The target is a YgiT-type zinc finger domain-containing protein from Paenibacillus.

Target sequence: MYNEGQLHQTCRCGGEMIIHMHTLIYKGKVKITNVPVFMCQSCFQYKPHPAVKNDLSRLIQELGGNPKRSRFSFTEHNEWASVVNDTFNDNGGRVEVLEQAVQQALSERIDLLLDLFRIASEAADKKWMEELEDRLLRLVPHTVSRIV

Starting minibinder sequence: NNMTDEEREAELRAAAERLFNYGKRRYPGLSERLLRRLRPFLKYLTRSASEDYSEEELESDVDVYIEMLLAAQ

Folding the sequences together gives this model.
Amino acid sequence: MYNEGQLHQTCRCGGEMIIHMHTLIYKGKVKITNVPVFMCQSCFQYKPHPAVKNDLSRLIQELGGNPKRSRFSFTEHNEWASVVNDTFNDNGGRVEVLEQAVQQALSERIDLLLDLFRIASEAADKKWMEELEDRLLRLVPHTVSRIV
Amino acid sequence: NNMTDEEREAELRAAAERLFNYGKRRYPGLSERLLRRLRPFLKYLTRSASEDYSEEELESDVDVYIEMLLAAQ
């Protein structure tokens, strides 16, 4: 469970799957950019990263069967995807640096959200506190720290 | 032409840099560790603030955050 945020995976074909930020086109009408997927370097099969699969499914369900034409970033809907996207953009997409940089960026984003949570708590803003907790839940399982 | 996503991002980065420089002037001697925590907050602040926020209101929010960081040391 806590290792599901890994940025690589072995493909069924034997090749190496690495993370890509993908544009998903839903029903030919909705462009959802910056979706983290595993993509095989050998056979080019791809699938949503486990860290985003549930949120992506929920988003698709909310869009429904006849959505309006639109374009937006998936990073607005999943905090882990936001971290990965920012890391990719900050590091020019270099794969060997990306894995280490994502762990650093996760730690920094968790610190920020905890800081904001303290501010929200002092202000007694329960709605904001719930939003921050939801964002934190998307990040904590993907840290390399041993939380037992 | 129209403001593009790239032009909007550039404006947000410029706003964050102005506030970073404000924080350094207001709180000279911040450690490198605290300066690293300040940048993600400024990215958050500039993207979440209402368009009606004045520079003084943004600077006040920076003060609150930095003072919280210093108090937590």

Every structure and binding outcome described here is computed, and none is measured.

## Candidate 1: L12→R, S50→P

Computationally, the binder carrying L12→R and S50→P binds better than the starting design. Neither original residue has a steady target contact. Now R12, in binder helix 1, forms a salt bridge with target E76, and P50, in a loop, rests its ring against target W128. The pose also shifts, and neither substitution can be credited alone. This candidate becomes the template, the best design so far, on which further substitutions are made.

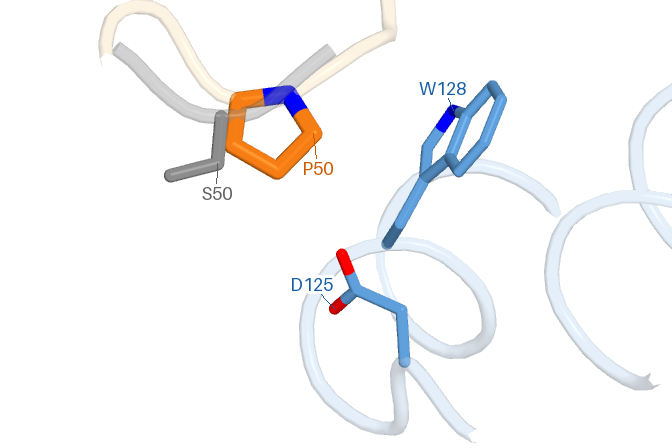
S50→P near target D125 and W128, with the old binder laid onto the new pose, the old side chain in gray, the new in orange and target residues in blue. In every panel, a dashed line is a polar contact in that particular model; the text counts only contacts that most of the models share.

## Candidate 2: D61→I

With D61→I, predicted binding improves relative to the template. Both side chains reach from binder helix 3 to target I119 and W128, but isoleucine offers these nonpolar neighbors a hydrocarbon surface in place of a charge, probably a better match. Elsewhere, binder Y44 gains a hydrogen bond to target E79 and packing with E79 and L113, while binder K43 loses its salt bridge to target D86. I61 is carried forward.

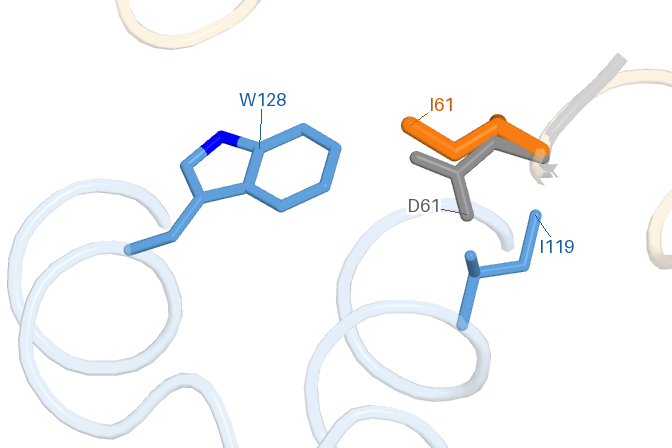
D61→I with target I119 and W128.

## Candidate 3: F41→Y

Within binder helix 2, F41→Y sharply decreases predicted affinity. Phenylalanine lies against target L112, L116 and I119; tyrosine keeps the leucines but loses I119. The added hydroxyl is probably hard to accommodate on this hydrophobic patch. The template keeps F41.

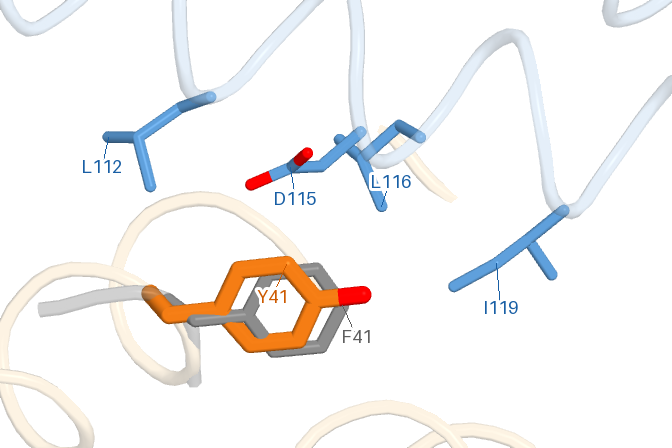
F41→Y among target L112, D115, L116 and I119.

## Candidate 4: P50→R, I61→W

The binder carrying P50→R and I61→W is computed to bind less well than the template. Both positions lose target W128: R50 finds no steady partner, and the bulky W61 meets target I119 and A123. Binder V64 also loses target I119. Reduced packing around the target's tryptophan is a plausible cause, though the two effects cannot be separated. Neither substitution is kept.

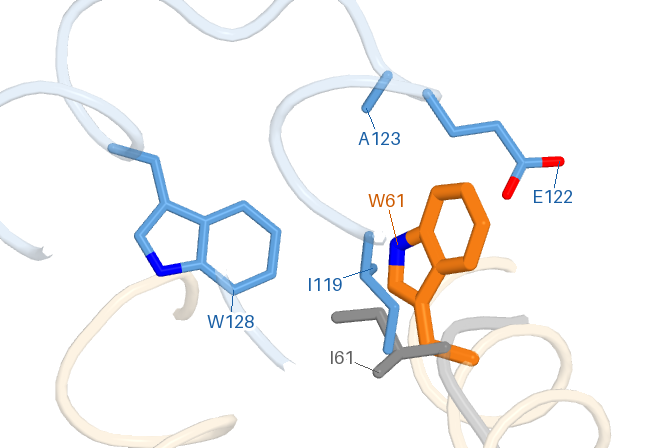
I61→W beside target I119, E122, A123 and W128.

## Candidate 5: Y44→R

For Y44→R, modelled binding deteriorates greatly relative to the template. In binder helix 2, Y44 hydrogen-bonds to target E79 and R135 and lies against E79, R109, L113 and L116. Arginine forms a salt bridge with E79 and contacts target R109, L112 and L116, while binder L45 also reaches L116. However, the new positive charge sits among leucines and close to the positive R109, which likely outweighs these gains. The template is unchanged.

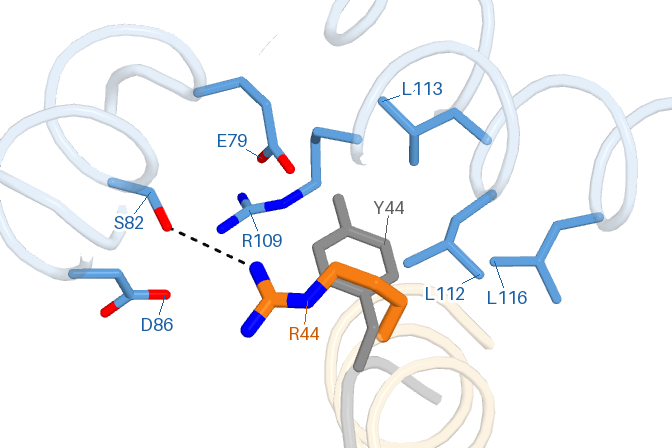
Y44→R with target E79, R109, L112, L113 and L116.

## Candidate 6: L45→K, I61→V

Together, L45→K and I61→V lower predicted affinity far below the template's. Before the change, L45 in binder helix 2 touches target W128, and binder I61 touches both W128 and target I119. The candidate cannot be placed reliably, so its contacts are unknown. Adding charge while trimming a hydrophobic side chain may disrupt this cluster. Both substitutions are dropped.

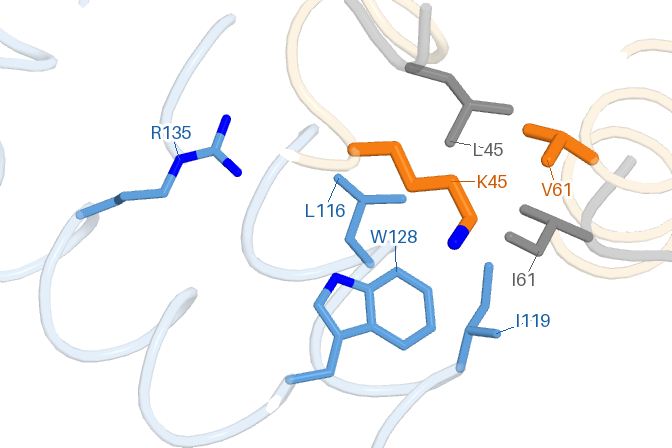
L45→K and I61→V with target L116, I119, W128 and R135.

## Candidate 7: Y44→R, A49→Q

Computationally, the binder carrying Y44→R and A49→Q binds far less well than the template. There, binder Y44 is well engaged around target E79, R109 and the nearby leucines, whereas binder loop residue A49 only grazes target W128. No dependable arrangement emerges for the new complex. Y44→R is already very costly alone, so all that can be said of Q49 is that it fails to compensate. The template stands.

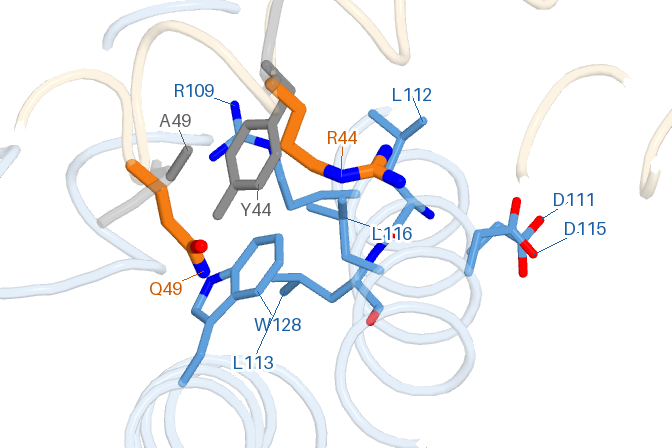
Y44→R and A49→Q, laid onto the template's pose, near target R109, L112, L113, L116 and W128.

## Candidate 8: Y53→R

With Y53→R, predicted binding stays about level with the template. Y53, in a binder loop, hydrogen-bonds to target D125 and leans on target W128. Arginine makes a salt bridge with D125 and still lies along W128, so it appears to fill both roles. The template keeps Y53.

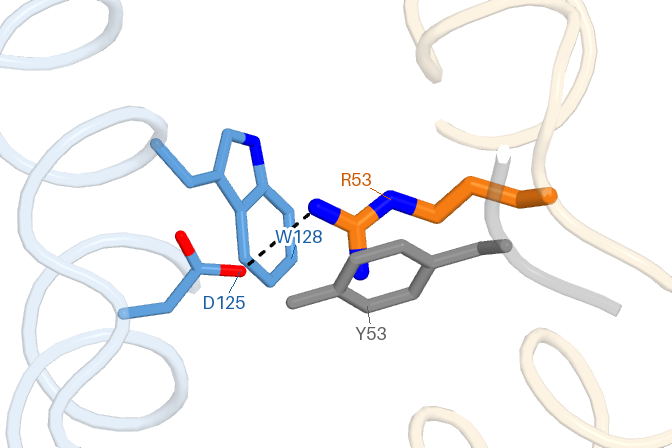
Y53→R beside target D125 and W128.

## Candidate 9: Y44→L

Within the binder, Y44→L greatly increases predicted affinity over the template. Leucine gives up the hydrogen bonds to target E79 and R135, keeps the packing with target R109, L113 and L116, and adds L112. Binder K43 also regains its salt bridge with target D86. A compact aliphatic side chain seems to fit this leucine-rich surface well enough to outweigh the lost polar bonds, which have to compete with water in any case. L44 enters the template.

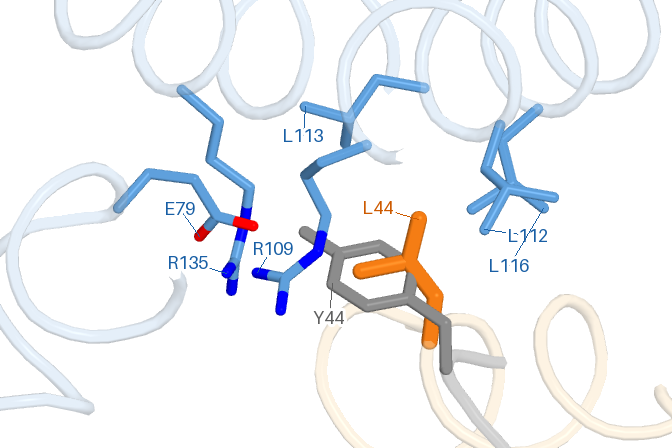
Y44→L among target E79, R109, L112, L113, L116 and R135.

## Candidate 10: Y53→F

The binder carrying Y53→F is predicted to bind more weakly than the template. The ring still meets target W128, but removing the hydroxyl removes the hydrogen bond to target D125. Since arginine is tolerated here, a polar partner for D125 seems to matter more than an aromatic ring. Y53 stays.

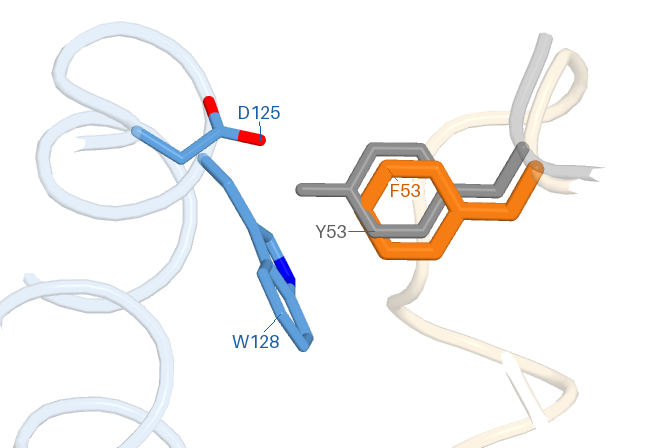
Y53→F with target D125 and W128.

## Candidate 11: V64→A

For V64→A, computed binding is essentially unchanged from the template. Alanine still reaches target I119 from binder helix 3, suggesting that valine's extra methyl groups contribute little. The template retains V64.

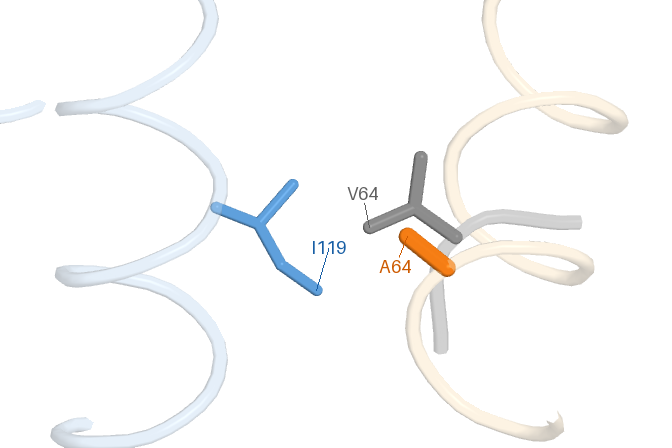
V64→A next to target I119.

## Candidate 12: Y65→V

In binder helix 3, Y65→V decreases predicted affinity relative to the template. Tyrosine lies against target D115, while the shorter valine only brushes target I119. Binder F41 and M68 both lose I119, and binder R47 loses its salt bridge to target D86. New contacts from binder E6, P40 and F41 to target R71, L112 and D115, respectively, apparently do not compensate. The large ring may help keep its neighbors seated, and Y65 is retained.

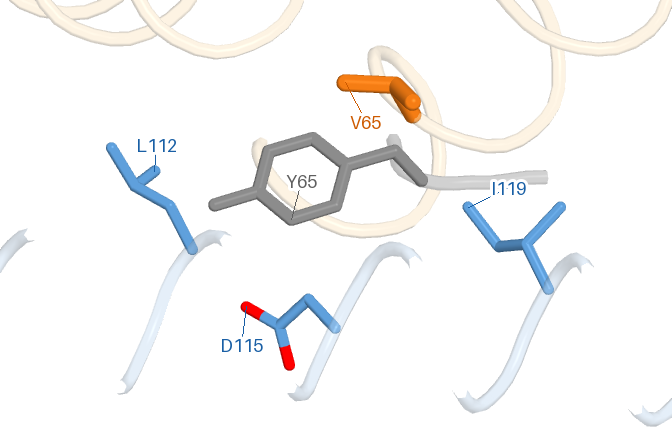
Y65→V near target L112, D115 and I119.

## Candidate 13: S48→A

Computationally, the binder carrying S48→A binds better than the template. At this helix 2 position, both residues make a backbone hydrogen bond to target W128 and touch target R135, so the local contacts do not explain the gain. Alanine's greater preference for helices may help, as may a new contact between binder D5 and target S73. A48 is carried forward.

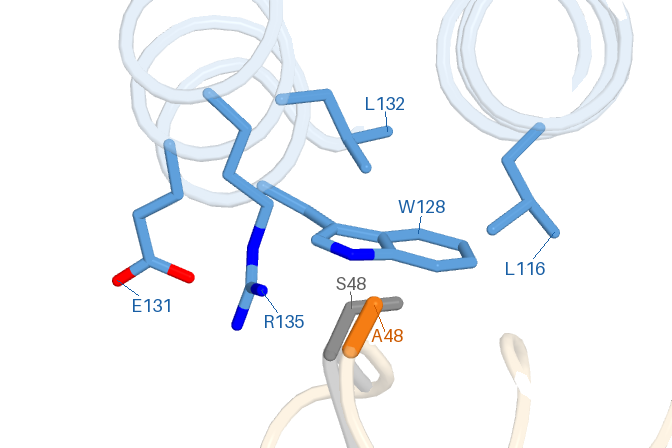
S48→A with target L116, W128, E131, L132 and R135.

## Candidate 14: L44→K

With L44→K, predicted binding falls far below the template's. Leucine nestles among target R109, L112, L113 and L116; with lysine, the binder's placement becomes too uncertain to read. As with arginine at this position, a positive charge probably sits poorly among leucines and beside R109. L44 remains.

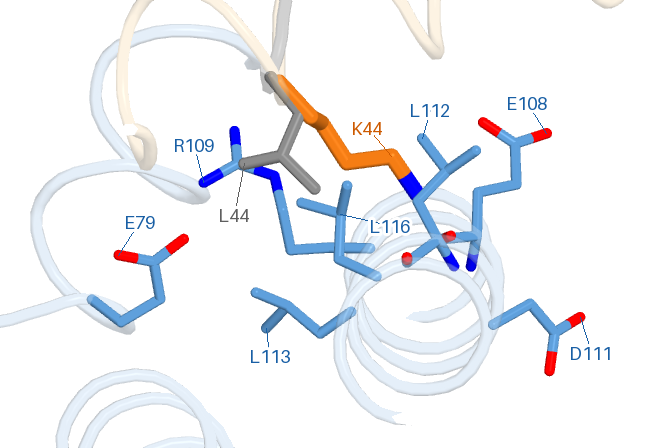
L44→K, laid onto the template's pose, near target E79, R109, L112, L113 and L116.

## Candidate 15: Y53→D, M68→I

The pair Y53→D and M68→I strongly decreases modelled affinity relative to the template. D53 holds neither target D125 nor W128, plausibly because the two aspartates repel. In binder helix 3, I68 touches target R118 instead of D115 and I119. Binder L45 also loses W128, and binder R47 moves its salt bridge from target D86 to E79, close to the like charge of target R135. Each substitution's share is unresolved, and neither is kept.

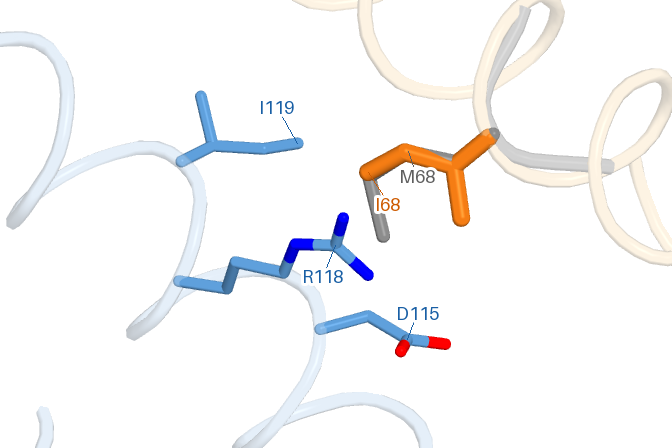
M68→I beside target D115, R118 and I119.

## Candidate 16: A48→Q, P50→M

The binder carrying A48→Q and P50→M is expected to bind less well than the template. Q48 still touches target R135 but lacks the backbone hydrogen bond to target W128, and M50 loses proline's packing on that tryptophan. Binder D5 leaves target S73, though a potentially repulsive approach of binder E9 to target E76 also disappears. The longer side chains may unsettle the segment that faces W128. The template is unchanged.

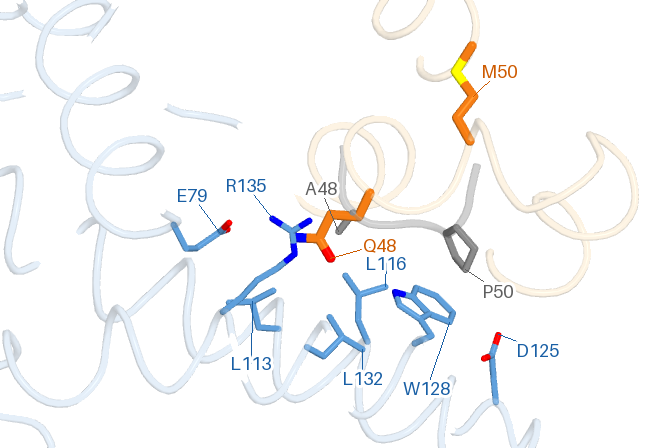
A48→Q and P50→M with target L116, D125, W128, L132 and R135.

## Candidate 17: Y53→H

For Y53→H, predicted binding remains comparable to the template's. Histidine only skims target D125, without tyrosine's hydrogen bond or its packing on target W128. The contacts do not explain why this is tolerated when phenylalanine is not, although histidine does leave a polar group near D125. The template keeps Y53.

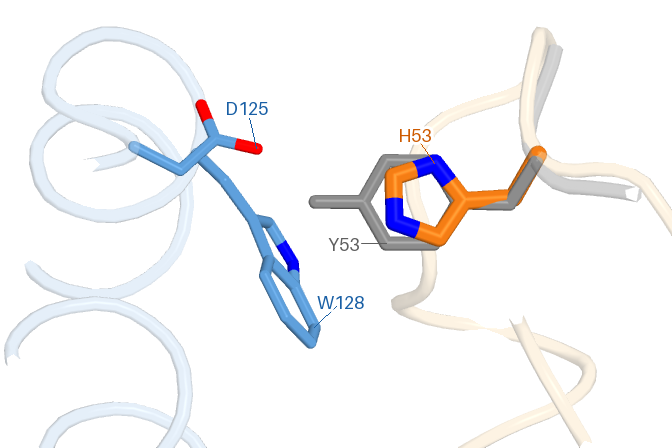
Y53→H near target D125 and W128.

## Candidate 18: M68→D

Within the binder, M68→D leaves predicted affinity about where the template has it. Methionine's packing against target D115 and I119 gives way to a salt bridge with target R118, apparently an even trade. M68 is retained.

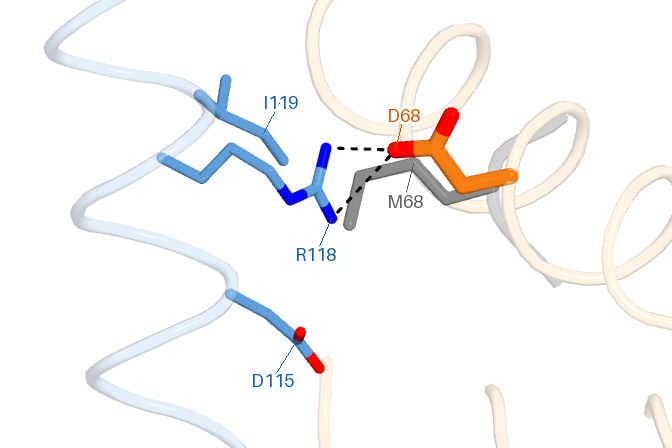
M68→D with target D115, R118 and I119.

## Candidate 19: R47→A, A48→K

Computationally, the binder carrying R47→A and A48→K binds far more weakly than the template. In the template's helix 2, R47 pairs with target D86 and makes a backbone hydrogen bond to target R135, despite lying near the like-charged target R109, while A48 contacts target W128 and R135. The candidate yields no trustworthy pose. Losing the salt bridge, placing lysine beside R135, or both could be responsible. Neither substitution is kept.

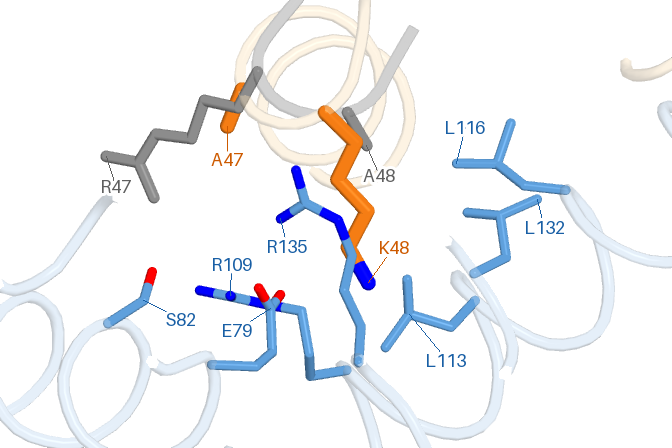
R47→A and A48→K, laid onto the template's pose, near target E79, S82, R109, L132 and R135.

## Overall best design

Candidate 13 is the best design, with a confidently modelled interface and far better predicted binding than the start. It carries L12→R, Y44→L, S48→A, S50→P and D61→I.

Final sequence: NNMTDEEREAERRAAAERLFNYGKRRYPGLSERLLRRLRPFLKLLTRAAPEDYSEEELESIVDVYIEMLLAAQ

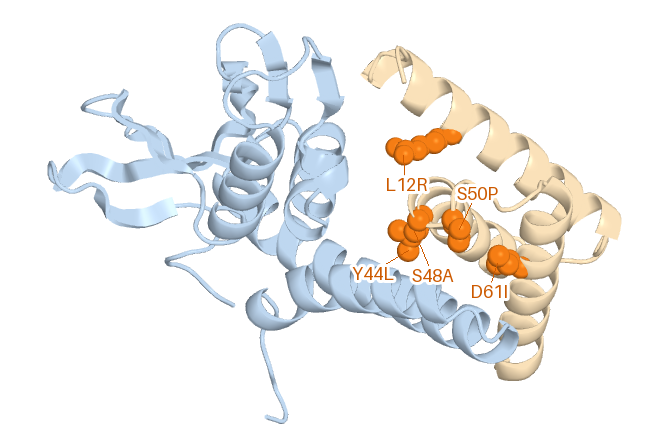
The whole final complex, with the target in pale blue, the binder in pale orange and side chains that differ from the start as orange spheres.

## What the predictions favor

The predictions favor nonpolar cover for target L112, L113, L116, I119 and W128. On the binder, that means phenylalanine over tyrosine at 41, leucine over tyrosine at 44, and isoleucine over aspartate at 61. Alanine is preferred to serine at 48, and tyrosine to valine at 65. Binder L45 and P50 add to the packing around target W128, though they are only tested in paired substitutions.

Around this core, the favored design pairs binder E6 with target R71, binder R12 with target E76, and binder K43 and R47 with target D86, without any of these bridges being tested alone. Binder position 53 does best with a side chain able to donate a hydrogen bond near target D125, such as tyrosine, arginine or histidine. There is some freedom at binder position 64, which accepts alanine, and at 68, which accepts aspartate.

The clearest things to avoid are a positive charge at binder position 44 and an added hydroxyl at 41. Paired substitutions also cast doubt on lysine at 45, long side chains at 48, replacing proline at 50, and aspartate at 53. At the center of this site, the predictions reward a close hydrophobic fit over extra polar bonds.